# Designing a minibinder against an acyl-CoA thioesterase

An exposed β-strand poses a particular chemical problem. Its backbone amides and carbonyls need partners in the right geometry, while its side chains present a mixture of greasy and charged surfaces. Our target, an acyl-CoA thioesterase from Oscillospiraceae, offers such a strand beside a helix. Nothing here was made or tested in a laboratory: all structures and binding effects are computed.

Target sequence: MITSVFKLTVRGYELDSFGHVNNAVYLQYAEEAKWHFFSESKTLGVIEDLGLFPIILENKLRYMHELKMHDEVRIETTWSTKGKTLHFIHTIYNETENVKSCVVKGTIAFVDHERIMHDIPDELLQLEILQK

Starting minibinder, 94 residues: GRVEEVVIELKDGSTIRIEYDDDEGIHHVYHNPADPSAPEQSAEIELADPAQGRAQMDALRARPRAELAERFDALAERGASIDEITVLFLELAQ

Folding the sequences together gives this model.
Amino acid sequence: MITSVFKLTVRGYELDSFGHVNNAVYLQYAEEAKWHFFSESKTLGVIEDLGLFPIILENKLRYMHELKMHDEVRIETTWSTKGKTLHFIHTIYNETENVKSCVVKGTIAFVDHERIMHDIPDELLQLEILQK
Amino acid sequence: GRVEEVVIELKDGSTIRIEYDDDEGIHHVYHNPADPSAPEQSAEIELADPAQGRAQMDALRARPRAELAERFDALAERGASIDEITVLFLELAQ
Repeated sequence: MITSVFKLTVRGYELDSFGHVNNAVYLQYAEEAKWHFFSESKTLGVIEDLGLFPIILENKLRYMHELKMHDEVRIETTWSTKGKTLHFIHTIYNETENVKSCVVKGTIAFVDHERIMHDIPDELLQLEILQK
Repeated sequence: GRVEEVVIELKDGSTIRIEYDDDEGIHHVYHNPADPSAPEQSAEIELADPAQGRAQMDALRARPRAELAERFDALAERGASIDEITVLFLELAQ
């Protein structure tokens, strides 16, 4: 299992009134990490050409430690497959404080325009990161 | 443990159900589409401080029901994902 990595620095407009990253923003960080993976693996076009759309069936978030303005954030994502679903675990690290901030786990299905579930595209299954 | 919930019926016939499980300290968010052939989507949110979860449900309930319906209907009208629904819940629960 190989981990994809996405990094960012916390921005001021992402903060709540206590100066911490709003809980809702963690979902947006996770979304950025997923799009980064699909972009870097060059699979977005393949999914679109097949007439398929990734949808999140389930998302589980566990908040552990805050992120503050200008904290450096690293998101490590492990990917796996089970049947027709793609599974992810995003581990969001506060690198400035060297602690784990949040874990986001979930499942993605690939559906067509009629919302019918399809197999994971073969091009994704061939990625080294999914070969475990 | 008692599960607390808010259920929002949307104009498109779908529902959003937001539950809080006091014993586990976990929010559950469900979007049940009107079309039974479409997949249900869900999220779980485990807070660092479980006491926040009840406060969040209280904050959500304190909002006018018309505001909740309007905001979630607007999301559903745009084809919003479970993540976008969850984001709106968390923003409204502040």

In the starting model, the binder's fourth strand pairs with the target strand running from Ile55 to Tyr63. The binder's third helix lies against target residues Asn23, Ala24 and Leu27. Each candidate mutates the best design so far, called the working design, and is compared with it.

## S81D

Binder Ser81 sits in the loop before the third helix and has no steady target contact. The predicted affinity of S81D comes out far behind the working design's. No reliable bound arrangement emerges, and there is no lost contact to explain why.

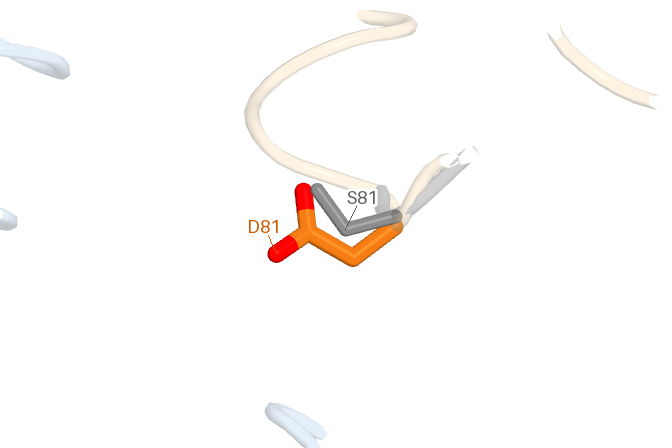
S81D overlaid on the earlier pose, with no target residue near enough to draw; close-ups show old side chains gray, new ones orange and target residues blue. Here and below, any dashes link polar atoms that lie close in one sampled model; the text goes by what most predictions agree on, which may be fewer bonds.

## E44I+E46R

Both positions lie on the binder's pairing strand. Glu44 makes backbone hydrogen bonds with target Asn59 and Leu61 and rests against Lys60. Glu46 pairs likewise with target Leu61 and Tyr63, and forms a salt bridge with Arg62.

Together the mutations sharply reduce predicted affinity. The model cannot place the binder with confidence. Arg46 may repel target Arg62, but its effect cannot be separated from that of Ile44.

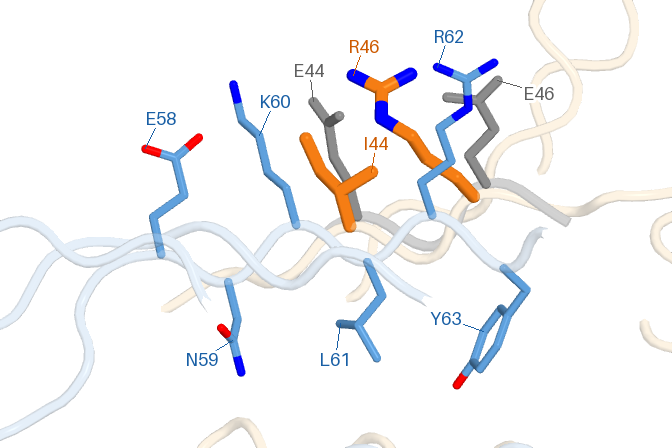
E44I+E46R overlaid on the earlier pose, beside target residues Glu58 through Tyr63.

## A48Y

Just beyond the strand, binder Ala48 hydrogen-bonds through its backbone to target Tyr63 and touches Met64. Where A48Y is made, predicted affinity falls steeply. No dependable pose is found, perhaps because an aromatic ring cannot fit where a methyl group did.

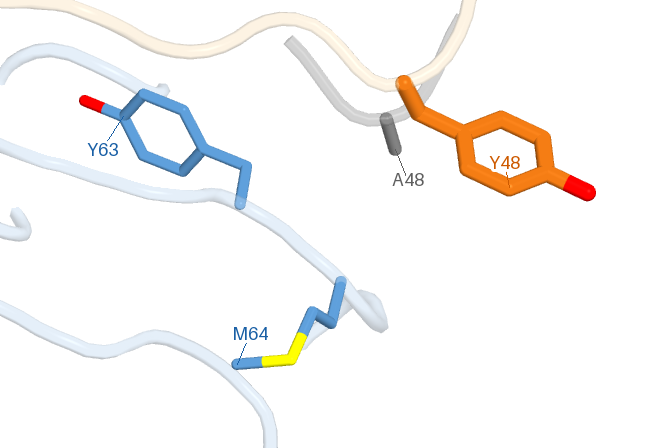
A48Y overlaid on the earlier pose, with target Tyr63 and Met64.

## A48P

This candidate puts proline at the same position, replacing the alanine that meets target Tyr63 and Met64. Its modelled hold on the target is far looser, and its placement is again uncertain. Proline lacks an amide hydrogen and restricts the backbone, so it may disrupt the pairing with Tyr63. Both replacements suggest that this spot needs a small residue with an ordinary backbone.

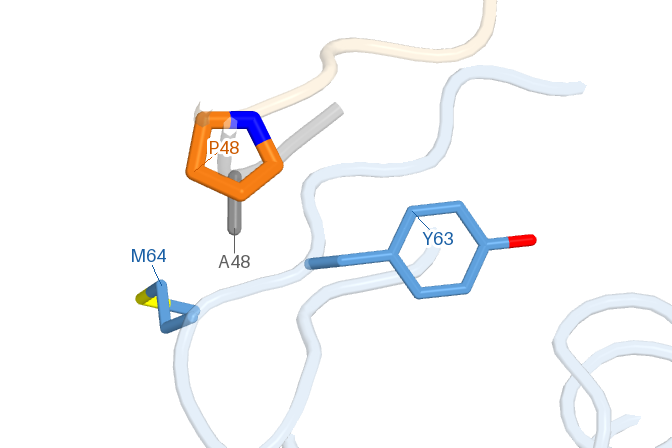
A48P with target Tyr63 and Met64.

## A43S

Binder Ala43, in the pairing strand, rests against target Asn59. The prediction for A43S is that it stabilizes binding, and it becomes the working design.

Ser43 only grazes Asn59, so the contacts do not explain the gain. A small hydroxyl may suit these polar surroundings, although no new hydrogen bond to the target appears.

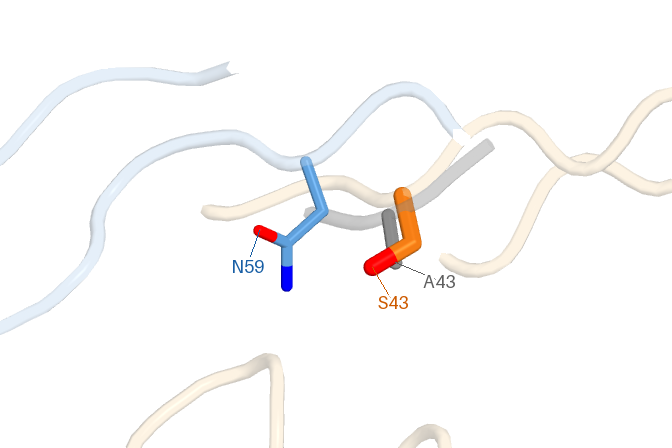
A43S with target Asn59.

## S81D, with Ser43 present

In the new working design, binder Ser81 lightly brushes target Ile56. The predicted affinity of the S81D variant comes out far behind. As before, no trustworthy pose emerges. A carboxylate is costly to strip of water, and placing one near a hydrophobic patch could account for both results.

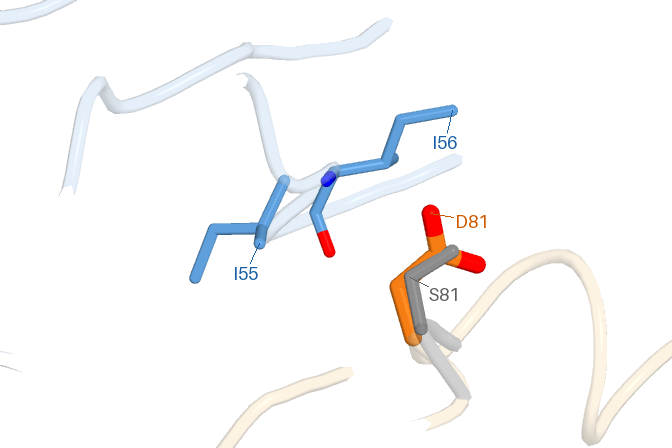
S81D overlaid on the earlier pose, with target Ile55 and Ile56.

## E40D+E46W

Binder Glu40, in the loop before the strand, scarcely reaches target Leu57, while Glu46 has its backbone pairing and its salt bridge to Arg62. The double mutation is about neutral for predicted affinity and is not kept.

Asp40 remains peripheral. Trp46 preserves the pairing with target Leu61 and Tyr63 and lies against Arg62, and binder Ser81 now packs against Ile55. The salt bridge thus seems dispensable, though the mutations could be offsetting each other.

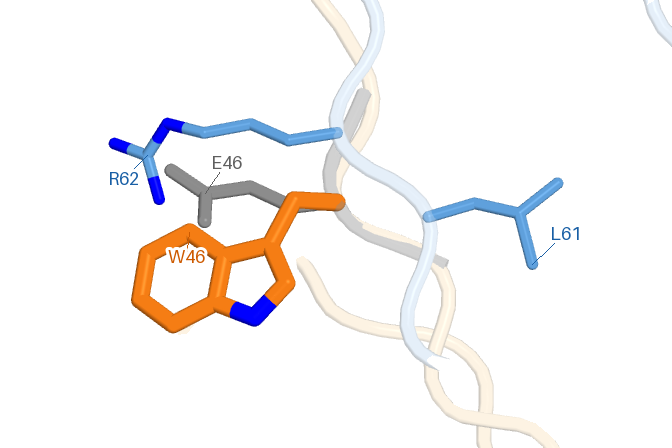
E46W with target Leu61 and Arg62.

## E40I

Here binder Glu40, with its marginal contact to target Leu57, changes alone. With E40I, predicted affinity is essentially preserved, and the working design stands. Ile40 makes just as little contact, so the position is probably too far out for a hydrophobic side chain to help.

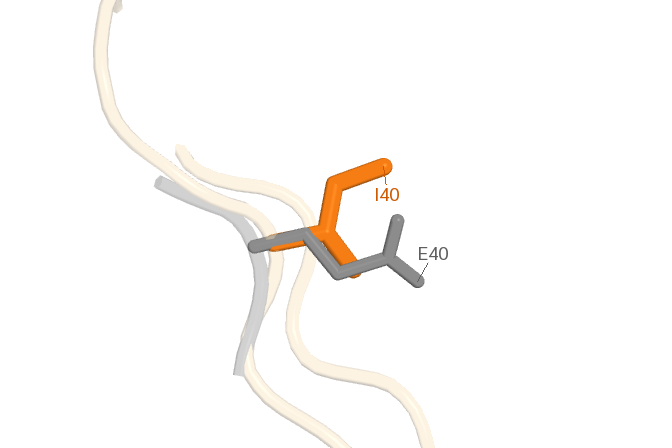
E40I, with no target residue near enough to draw.

## S43A+V87I

Binder Ser43 grazes target Asn59, and Val87, in the third helix, packs against Leu27. Judged against the working design, the predicted hold of S43A+V87I is looser.

Ala43 regains its contact with Asn59, and Ile87 still meets Leu27. Undoing the favorable serine mutation could explain the decline by itself, so we learn little about Ile87.

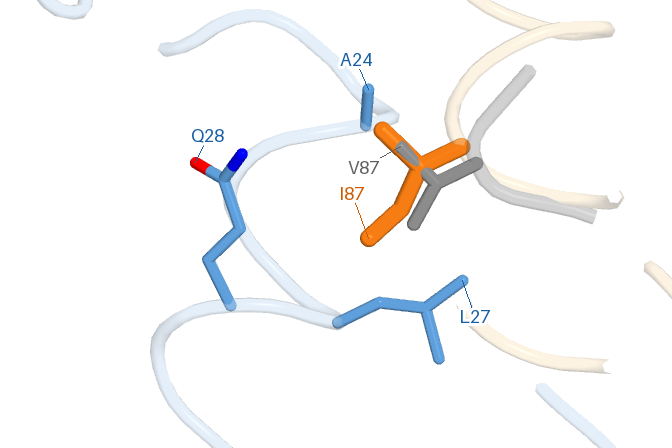
V87I with target Ala24, Leu27 and Gln28.

## L47I

At the end of the strand, binder Leu47 makes glancing contact with target Asn23 and Tyr63. L47I is predicted to destabilize binding.

Ile47 has no steady target contact, and the interface shifts. Binder Glu46 loses its backbone bond to Tyr63, Leu90 leaves Asn23, and Gln41 leaves Leu57. In exchange, binder Ala38 reaches Arg115, Val87 reaches Ala24, and Gln41 bonds to the Ile56 backbone. Isoleucine branches closer to the backbone than leucine does, which may distort this end of the pairing.

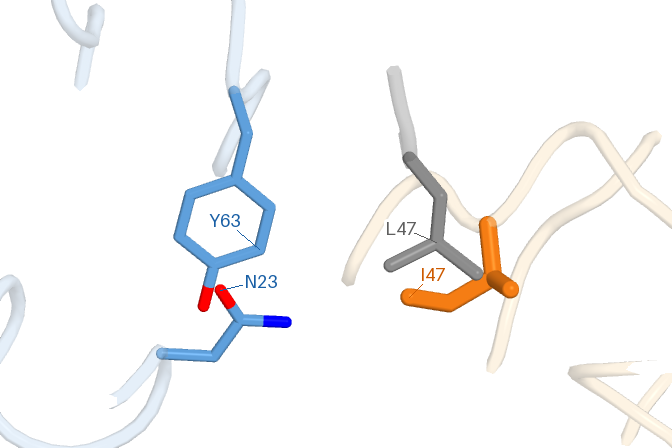
L47I with target Asn23 and Tyr63.

## S42Y

Binder Ser42 pairs through its backbone with target Leu57 and Asn59. The predicted affinity of S42Y comes out about even, so serine stays.

Tyr42 keeps the pairing, hydrogen-bonds to target Glu58 and packs against Glu58 and Lys60. Added contacts need not add affinity: on an exposed polar surface, they may merely replace interactions with water.

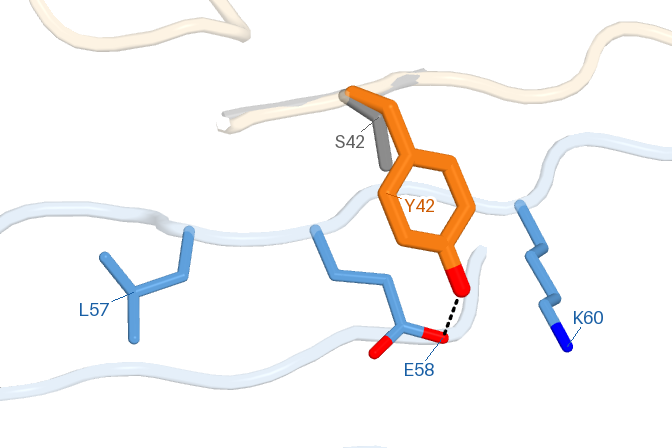
S42Y with target Leu57, Glu58 and Lys60.

## P39R

Binder Pro39 lies in the loop before the strand, against target Leu57. P39R is roughly neutral for predicted affinity and is set aside.

Arg39 touches both Leu57 and Met117 of the target, and binder Leu47 settles against Tyr63. Arginine's aliphatic stem may substitute for the proline ring, with the extra reach offset by the cost of ordering a flexible chain.

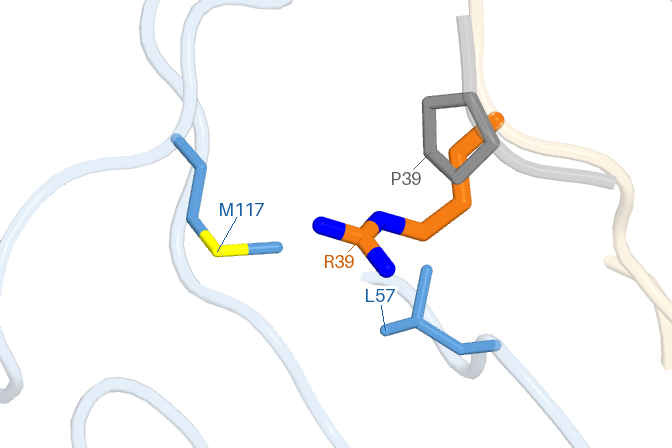
P39R with target Leu57 and Met117.

## I82P

Binder Ile82, at the start of the third helix, packs against target Ile56. Where I82P is made, predicted affinity drops heavily.

Pro82 still touches Ile56, and binder Gln41 gains a hydrogen bond to that residue's backbone, so the contacts alone do not explain the drop. Proline may cover the hydrophobic patch less fully or alter how the helix begins.

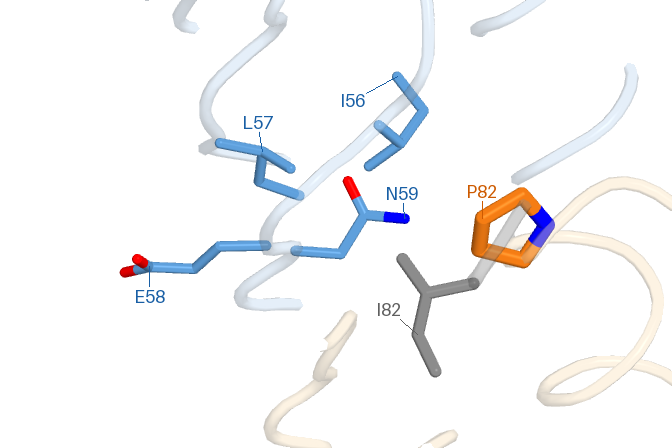
I82P with target Ile56, Leu57, Glu58 and Asn59.

## Q94N

The binder's terminal residue, Gln94, hydrogen-bonds to target Asn22. The modelled hold of Q94N is neither appreciably firmer nor looser, and glutamine is retained. Asn94 makes the same bond, suggesting that a chain end can accommodate a shorter amide.

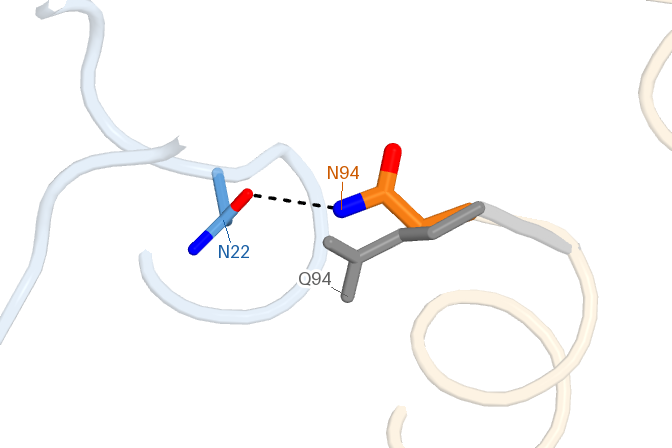
Q94N with target Asn22.

## E46I+I82M

Binder Glu46 pairs with the target strand and forms a salt bridge with Arg62, while Ile82 rests on Ile56. The predicted effect of E46I+I82M is stabilizing, and both mutations enter the working design.

Ile46 gives up the salt bridge but keeps the backbone bonds and packs against Arg62. Met82 stays on Ile56. Elsewhere, binder Glu44 forms a salt bridge with Lys60, Gln41 bonds to the Ile56 backbone, and Ala38 touches Arg115. Isoleucine favors β-strands, and flexible methionine may mold itself to the patch, but neither mutation can be credited individually.

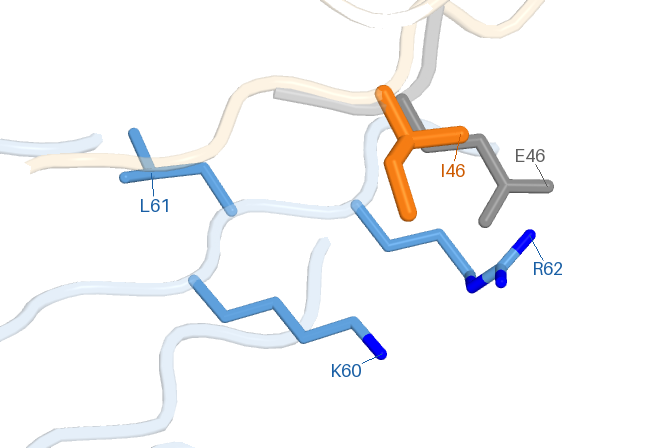
E46I with target Lys60, Leu61 and Arg62.

## D83S

Binder Asp83, in the third helix, touches target Leu27 and hydrogen-bonds to Asn59, with its carboxylate close to that of Glu31. The predicted affinity of D83S comes out ahead, and the mutation is carried forward.

Ser83 keeps the Leu27 contact and the Asn59 bond, and now packs against and hydrogen-bonds to Glu31, although binder Val87 loses touch with Ala24. The likely benefit is that a repulsion between like charges gives way to a hydrogen bond.

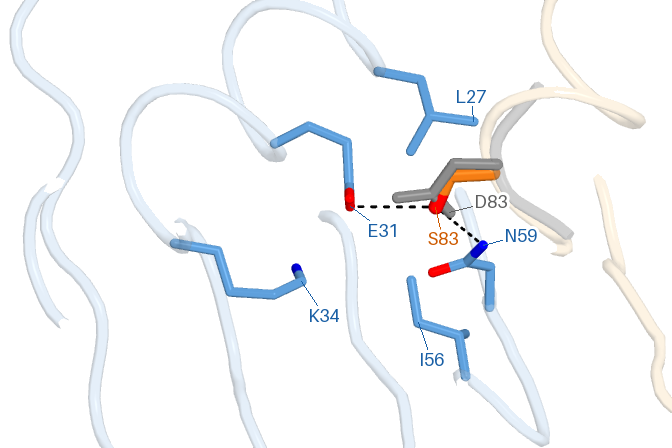
D83S with target Leu27, Glu31, Lys34, Ile56 and Asn59.

## The resulting design

The best design carries A43S+E46I+I82M+D83S. It is predicted to bind far better than the starting minibinder, and its interface is modelled with confidence.

Final sequence: GRVEEVVIELKDGSTIRIEYDDDEGIHHVYHNPADPSAPEQSSEIILADPAQGRAQMDALRARPRAELAERFDALAERGASMSEITVLFLELAQ

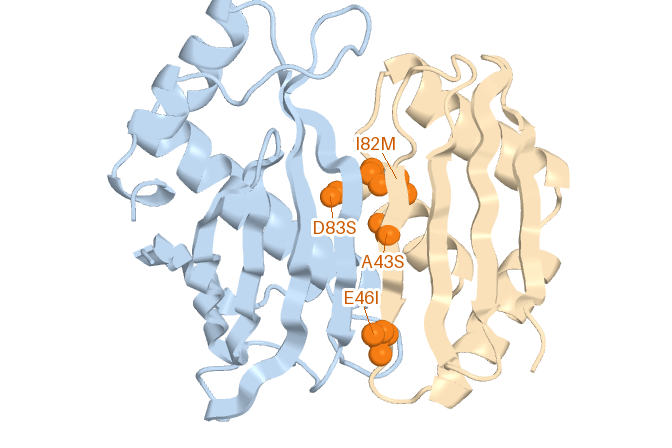
The final complex, with the target pale blue, the binder pale orange and side chains that differ from the start as orange spheres.

## What this target wants from a binder

The predictions favor an uninterrupted strand pairing, with the backbone of binder positions 42, 44, 46 and 48 bonded to target Leu57, Asn59, Leu61 and Tyr63. Along this stretch they prefer serine to alanine at 43, leucine to isoleucine at 47, and alanine at 48. Position 46 can use a hydrophobic side chain against target Arg62 in place of a salt bridge.

On the binder's helix, the models favor a sizable hydrophobic residue at 82 against target Ile56, and a small, neutral hydrogen-bonding residue at 83 for Glu31 and Asn59. Binder Thr86, Val87 and Leu90 complete the packing against the target helix. Positions 39, 40, 42 and 94 tolerate the mutations tried, without predicted gain.

The predictions argue against aspartate at binder positions 81 and 83, proline at 48 or 82, a bulky ring at 48, and the combination of Ile44 with Arg46.